# Designing a minibinder against glutathione peroxidase

The target is glutathione peroxidase from Caldimonas brevitalea, possibly a single domain of it.

Target sequence: MPDRLSIDPKSPHHIAAVFQHEVAIRFNGKERFDVEEYCISEGWIRVPAGKTLDRKGKPLMIKLKGKVEASYK

Starting binder: SNEEEEEEEEERRLLVEIFRLMRKHRKKIKKIKELAKRKPGRYAYVYEFLQEELEELDGNEDVEQAAESIEVEGFDYEEFKEFFEELIKEVEQ

This is the structural model for those sequences.
């Protein structure tokens, strides 16, 4: 798994080949399903604050700092 | 820069204050959530998210540690704190 990965195709950290497979992201030992971006070496995930979009049409994002593990299923 | 570091530190302190208020008013959480949903804007949703994160930490960490691990991007913590304090006043009426 790459050290940093984003689901956003416009991100420089988007790697289309990775999304040919199911991906599991764990944060502090618990699997999460709302991760839009992670970085293992820096130790964070970015998740949306629910489904509400801001006035620009973008989700409000929350960065959680902690231990990140990523794997293929 | 020093300005960015001071701003991040102030945001962390504000988040600690928000978490302490949430913990202090735990018994009123249901009423606070209901009132928050009736207010316009995105703050009701951020309130629910932060409350869920605080509950996940309840057995292991203090609020200062939690505040160090969370950053809400593009967020006005002072405005949110005022929003939350207003909800508390409404519940206590």
């Amino acid at each position: 798994m790459p050290d940093r990965l984003s689901i956003d195709p416009k991100s420089p950290h988007h790697i289309a080949a990775v999304f040919q497979h199911e991906v599991a992201i764990r944060f502090n030992g618990k699997e999460r399903f709302d991760v839009e971006e992670y970085c293992i070496s820096e130790g964070w995930i970015r998740v949306p604050a629910g489904k509400t979009l801001d006035r620009k049409g973008k989700p409000l994002m929350i960065k959680l700092k902690g231990k990140v593990e990523a794997s293929y299923k | 820069s020093n300005e960015e570091e001071e701003e991040e530190e102030e945001e962390r302190r504000l988040l600690v204050e928000i978490f302490r208020l949430m913990r202090k008013h735990r018994k009123k959480i249901k009423k606070i959530k209901e009132l928050a949903k009736r207010k316009p804007g995105r703050y009701a949703y951020v309130y629910e998210f932060l409350q869920e994160e605080l509950e996940e930490l309840d057995g292991n960490e203090d609020v200062e540690q939690a505040a160090e691990s969370i950053e809400v991007e593009g967020f006005d913590y002072e405005e949110f704190k005022e929003f939350f304090e207003e909800l508390i006043k409404e519940v206590e009426q």

All structures and binding changes here are computed predictions, not measurements.

## The second helix and the strand

Variant 1 changes the binder's arginine 42 to isoleucine, tyrosine 45 to phenylalanine and phenylalanine 49 to isoleucine. In the starting design, Arg42 touches target Thr52, Tyr45 lies against target Ala49, Gly50 and Thr52, and Phe49 meets target Val47, Ile62 and Leu64. Is binding predicted to strengthen or weaken relative to the reference, the best design so far?

Result: Predicted to weaken. No reliable bound arrangement emerges, and the three mutations cannot be judged separately.

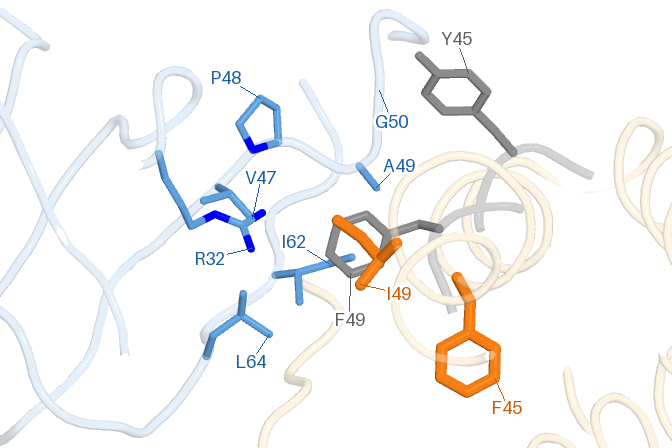
Phenylalanine 49 to isoleucine and tyrosine 45 to phenylalanine near target Val47, Ala49 and Ile62, with old side chains gray, new ones orange and target residues blue. The close-ups each come from a single predicted structure, whose polar contacts are dashed; the discussion ignores those that don't recur across predictions.

Variant 2 changes phenylalanine 49 to tyrosine and isoleucine 70 to tryptophan. Both original residues rest on target Leu64, Ile70 from the binder's strand. Gain, loss or no change?

Result: A predicted loss, with uncertain docking. The larger side chains may crowd this hydrophobic patch.

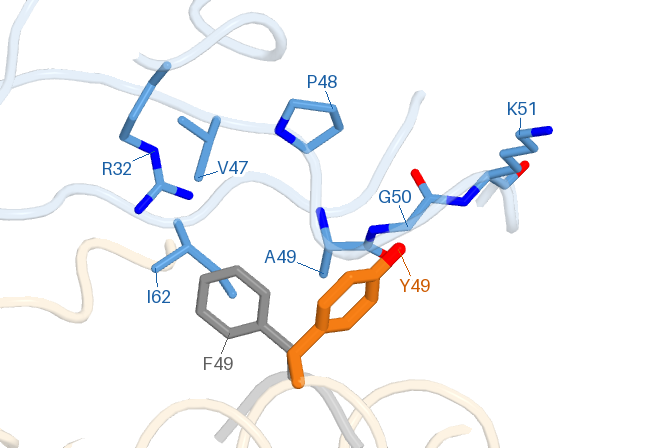
Phenylalanine 49 to tyrosine, near target Val47 and Ile62.

Variant 3 changes glutamate 53 to alanine and glutamate 71 to proline. Glu53 forms a salt bridge with target Arg32 and touches target Leu64, while Glu71 hydrogen-bonds to target Lys63, backbone to backbone. Does this tend to improve or spoil binding?

Result: It is predicted to spoil it badly, leaving no dependable pose. Proline lacks an amide hydrogen and may disrupt strand pairing.

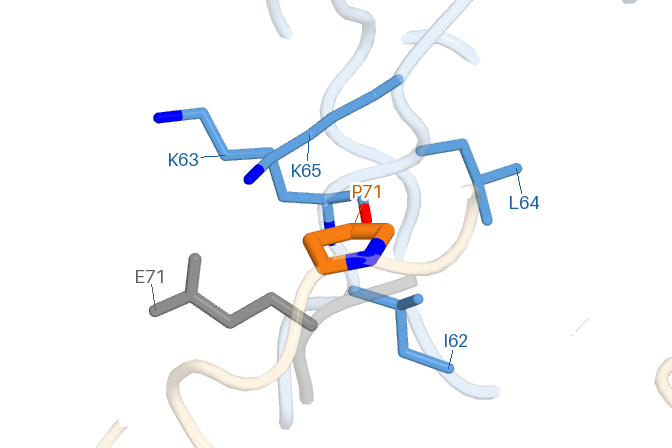
Glutamate 71 to proline, beside target Ile62 through Lys65.

Variant 4 changes glutamate 53 to glycine and glutamate 71 to aspartate, at the same contacts with target Arg32, Leu64 and Lys63. Is binding expected to strengthen or weaken?

Result: Expected to weaken, and the binder's placement is unclear. Aspartate suits strands poorly, which may contribute, though neither mutation is isolated.

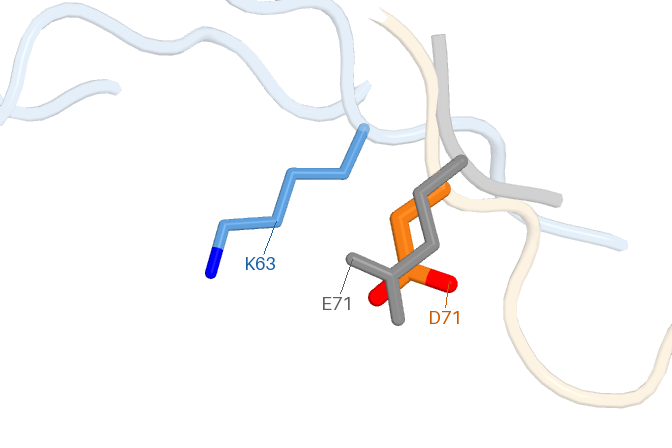
Glutamate 71 to aspartate, beside target Lys63.

## The loop after the strand and its partners

Variant 5 changes phenylalanine 49 to histidine and glutamate 73 to phenylalanine. Phe49 covers the hydrophobic patch. Glu73 makes a salt bridge with target Arg46 and holds target Met61 through packing and a backbone hydrogen bond. Gain, loss or no change?

Result: A computed loss, without a trustworthy complex. Plausibly, histidine is too polar for the patch, or Arg46 needs its acidic partner.

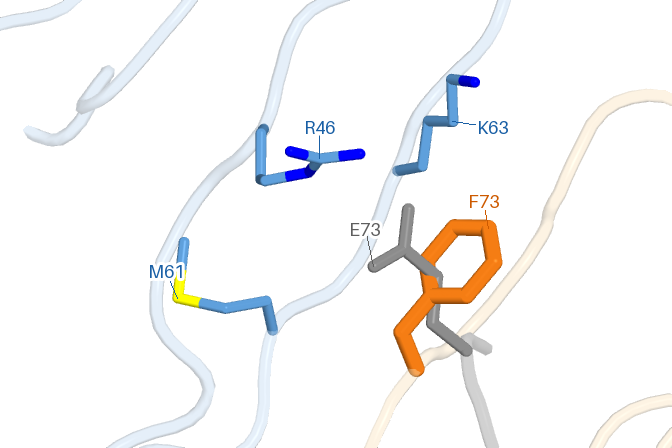
Glutamate 73 to phenylalanine, near target Arg46 and Met61.

Variant 6 changes arginine 42 to leucine and glutamate 73 to glycine, replacing side chains that touch target Thr52, Arg46 and Met61. Is this likely to improve or spoil binding?

Result: It is predicted to spoil it, and the pose is unresolved. Glycine offers neither charge nor side-chain packing, a possible cause.

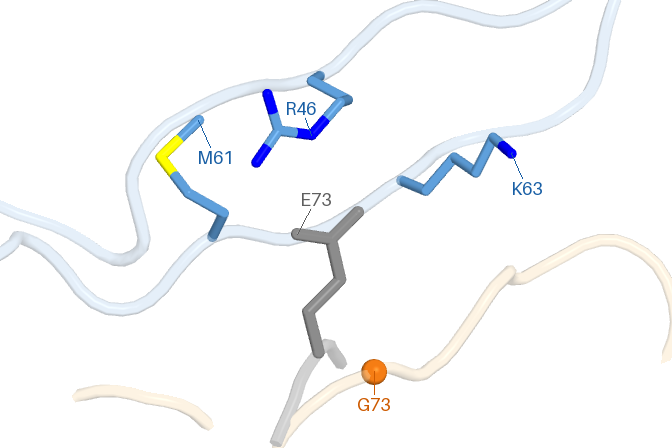
Glutamate 73 to glycine, near target Arg46 and Met61.

Variant 7 changes glutamate 53 to histidine and glutamate 73 to lysine. These acids pair with target Arg32 and Arg46, respectively. Is modelled binding stronger or weaker?

Result: Much weaker in the model, with no clear docking. Both acids are gone, and lysine probably repels Arg46.

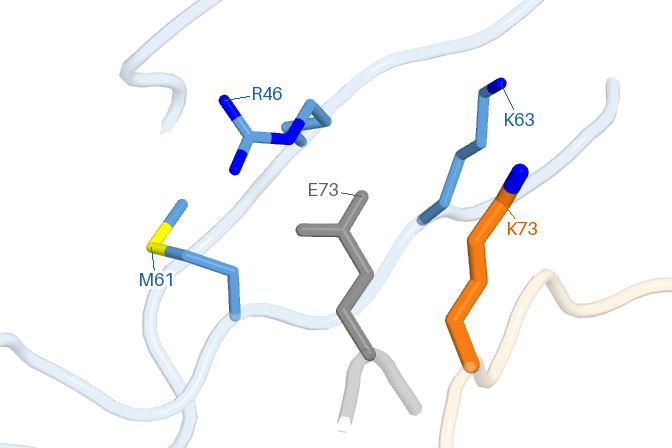
Glutamate 73 to lysine, near target Arg46 and Lys63.

Variant 8 changes arginine 42 to leucine and isoleucine 70 to valine. The original residues touch target Thr52 and Leu64, respectively. Gain, loss or no change?

Result: A large predicted loss, again without a reliable pose. Shorter side chains might loosen both contacts, but the severity is unexplained.

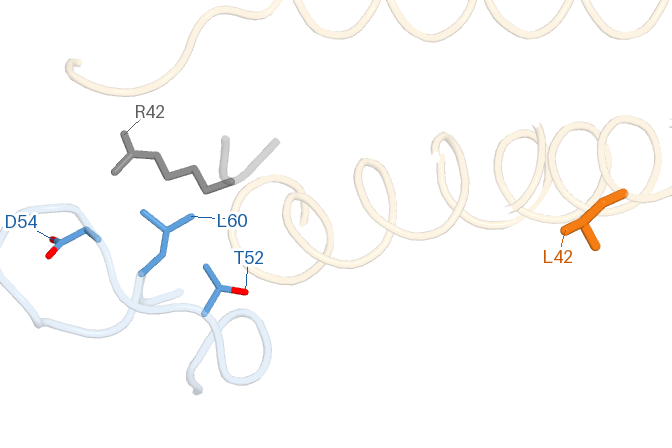
Arginine 42 to leucine, near target Thr52, Asp54 and Leu60.

Variant 9 changes isoleucine 70 to tyrosine and glutamate 71 to asparagine, where the strand meets target Leu64 and Lys63. Does this improve or spoil binding?

Result: It is expected to spoil it, and the complex is uncertain. Tyrosine may fit poorly, or asparagine may unsettle the strand.

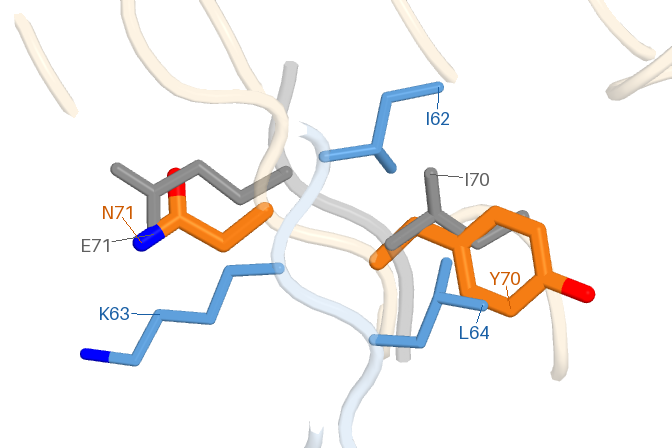
Isoleucine 70 to tyrosine and glutamate 71 to asparagine, beside target Ile62, Lys63 and Leu64.

## The rim and the hydrophobic patch

Variant 10 changes glutamate 48 to aspartate, glutamate 52 to aspartate and phenylalanine 75 to leucine. Neither glutamate has a lasting target contact, and Phe75 only grazes target Leu60. Is binding predicted to strengthen or weaken?

Result: Predicted to strengthen, so all three mutations enter the reference. None of the new residues contacts the target consistently, leaving the gain unexplained.

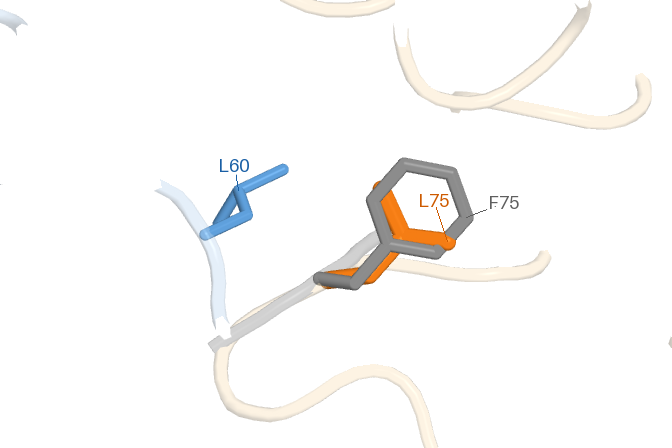
Phenylalanine 75 to leucine, near target Leu60.

Variant 11 changes phenylalanine 49 to valine and serine 69 to asparagine. In the new reference, Phe49 touches target Val47 and Ile62, and Ser69 shares a backbone hydrogen bond with target Lys65. Gain, loss or no change?

Result: A predicted gain, and both mutations are kept. Val49 touches only Ile62, while Asn69 retains the hydrogen bond and adds packing against Lys65. A ring at 49 appears dispensable here, though either mutation could supply the benefit.

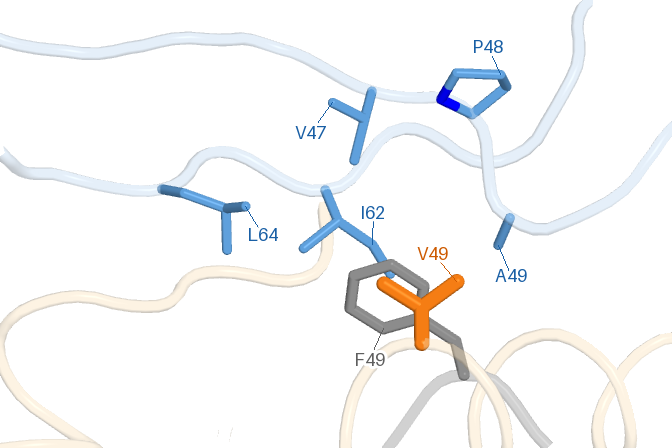
Phenylalanine 49 to valine, near target Val47, Ile62 and Leu64.

Variant 12 changes alanine 44 to serine and glutamate 68 to alanine. Ala44 has no persistent target contact, and Glu68 just brushes target Lys65. Does this tend to improve or spoil binding?

Result: It is predicted to spoil it. Contacts at both positions are unchanged. Binder Glu73 gains packing against target Arg46, but binder Glu56 loses its salt bridge to target Lys30. That loss, or less negative charge near Lys65, may be responsible.

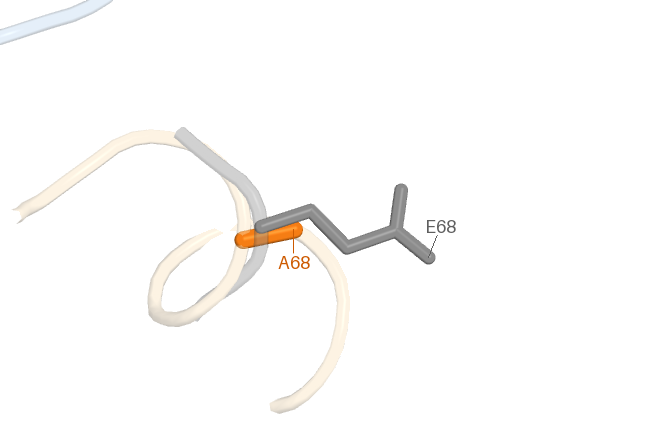
Glutamate 68 to alanine, with no target residue close enough to draw.

Variant 13 changes alanine 36 to valine, glycine 41 to glutamate and glutamate 56 to methionine. Only Glu56 has a steady contact, its bridge to target Lys30. Is binding expected to strengthen or weaken?

Result: Expected to weaken. Glu41 hydrogen-bonds to target Thr52, and binder Tyr45 reaches target Ile62, but Val36 and Met56 hold nothing consistently. Binder Glu53 also lets go of target Arg32 and Leu64, and Asn69 stops packing against target Lys65. Leaving two positive charges without their bridges may outweigh the additions.

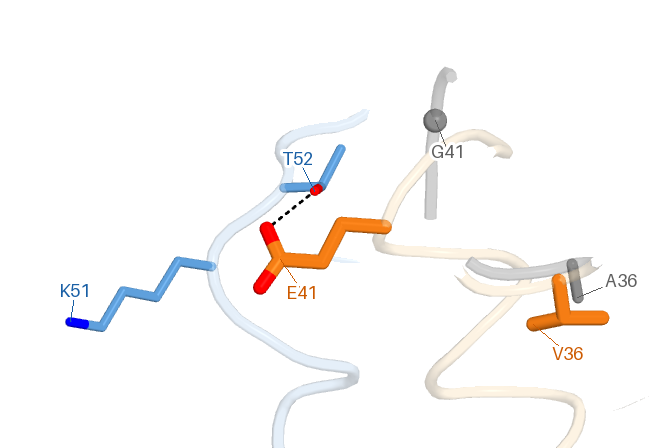
Glycine 41 to glutamate and alanine 36 to valine, with target Lys51 and Thr52.

## The target's loop and strand edge

Variant 14 changes tyrosine 45 to tryptophan and isoleucine 70 to tyrosine. Tyr45 lies on the target's loop at Ala49, Gly50 and Thr52, and Ile70 on target Leu64. Gain, loss or no change?

Result: A large computed loss, with no credible pose. Either site may lack room for the extra bulk.

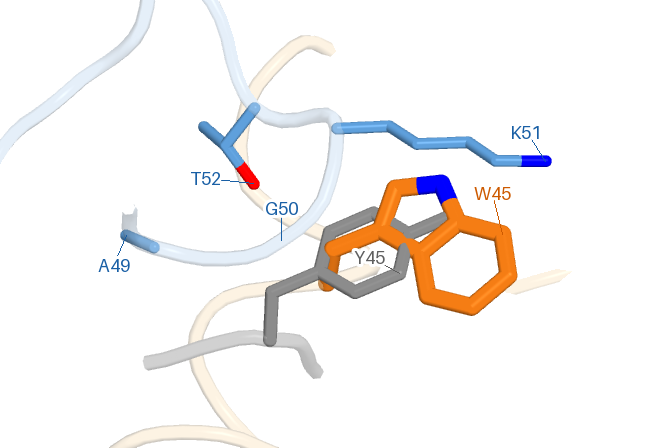
Tyrosine 45 to tryptophan, beside target Ala49 through Thr52.

Variant 15 changes glutamate 71 to tyrosine and glutamate 73 to lysine. These residues bond to the target's backbone at Lys63 and Met61, and Glu73 bridges to target Arg46. Does this improve or spoil binding?

Result: It is predicted to spoil it severely, and docking is unresolved. As in variant 7, repulsion between Lys73 and Arg46 is a likely contributor.

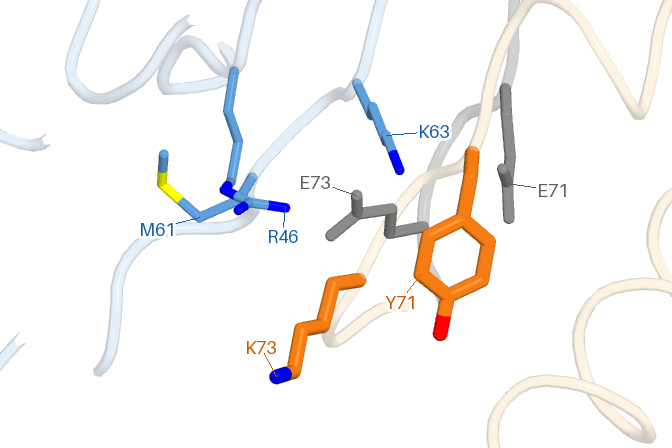
Glutamate 71 to tyrosine and glutamate 73 to lysine, near target Arg46, Met61 and Lys63.

Variant 16 changes alanine 44 to serine and glutamate 53 to glycine. Ala44 makes no regular target contact, while Glu53 bridges to target Arg32 and touches target Leu64. Is binding predicted to strengthen or weaken?

Result: Predicted to strengthen, and both mutations are kept. Ser44 skims target Thr52, Gly53 has no stable contact, and the binder shifts. Its Asp48 now packs against target Ala49 and Gly50 and hydrogen-bonds to the backbone of target Lys51. Its Arg42 leaves target Thr52 and Leu60, and its Tyr45 leaves target Ala49. Both mutations appeared earlier in losing combinations, so the gain probably depends on context, perhaps on having aspartates at 48 and 52 to engage the target.

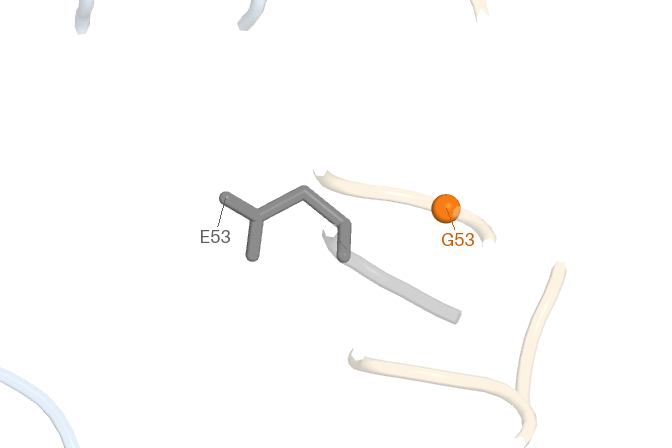
Glutamate 53 to glycine, with no target residue close enough to draw.

## What this target wants from a binder

Variant 16 is the best overall, combining the mutations of variants 10, 11 and 16. Its interface is confidently modelled, and its predicted binding is far better than that of the starting design.

Final binder: SNEEEEEEEEERRLLVEIFRLMRKHRKKIKKIKELAKRKPGRYSYVYDVLQDGLEELDGNEDVEQAAENIEVEGLDYEEFKEFFEELIKEVEQ

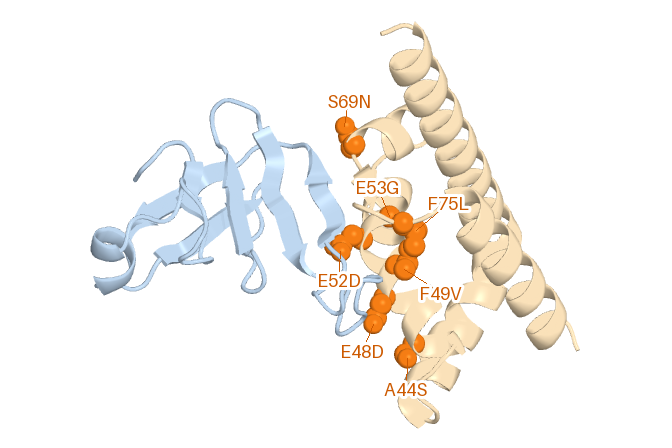
The whole final complex, with the target pale blue, the binder pale orange and side chains that differ from the start as orange spheres.

The predictions favor a binder whose backbone pairs with the target's strand, with Asn69, Glu71 and Glu73 bonding to target Lys65, Lys63 and Met61. Between them, medium-sized hydrophobic side chains pack against the target: Ile70 on Leu64, and Val72 on Leu60 and Ile62.

They also favor acids opposite the target's positive charges, with binder Glu73 at Arg46, Asp52 at Arg32 and Glu55 at Lys30. The last two take over bridges first made by Glu53 and Glu56, suggesting that the pairing matters more than which position supplies it. At the target's loop, the binder's short, polar Asp48 hydrogen-bonds to Lys51 and Thr52, and its Tyr45 packs against Thr52.

The predictions argue against lysine at 73, proline at 71 and aromatic rings at 70. Every variant that replaces Arg42, Tyr45, Ile70, Glu71 or Glu73 fares worse, though always with several mutations at once, so these cautions remain inferences.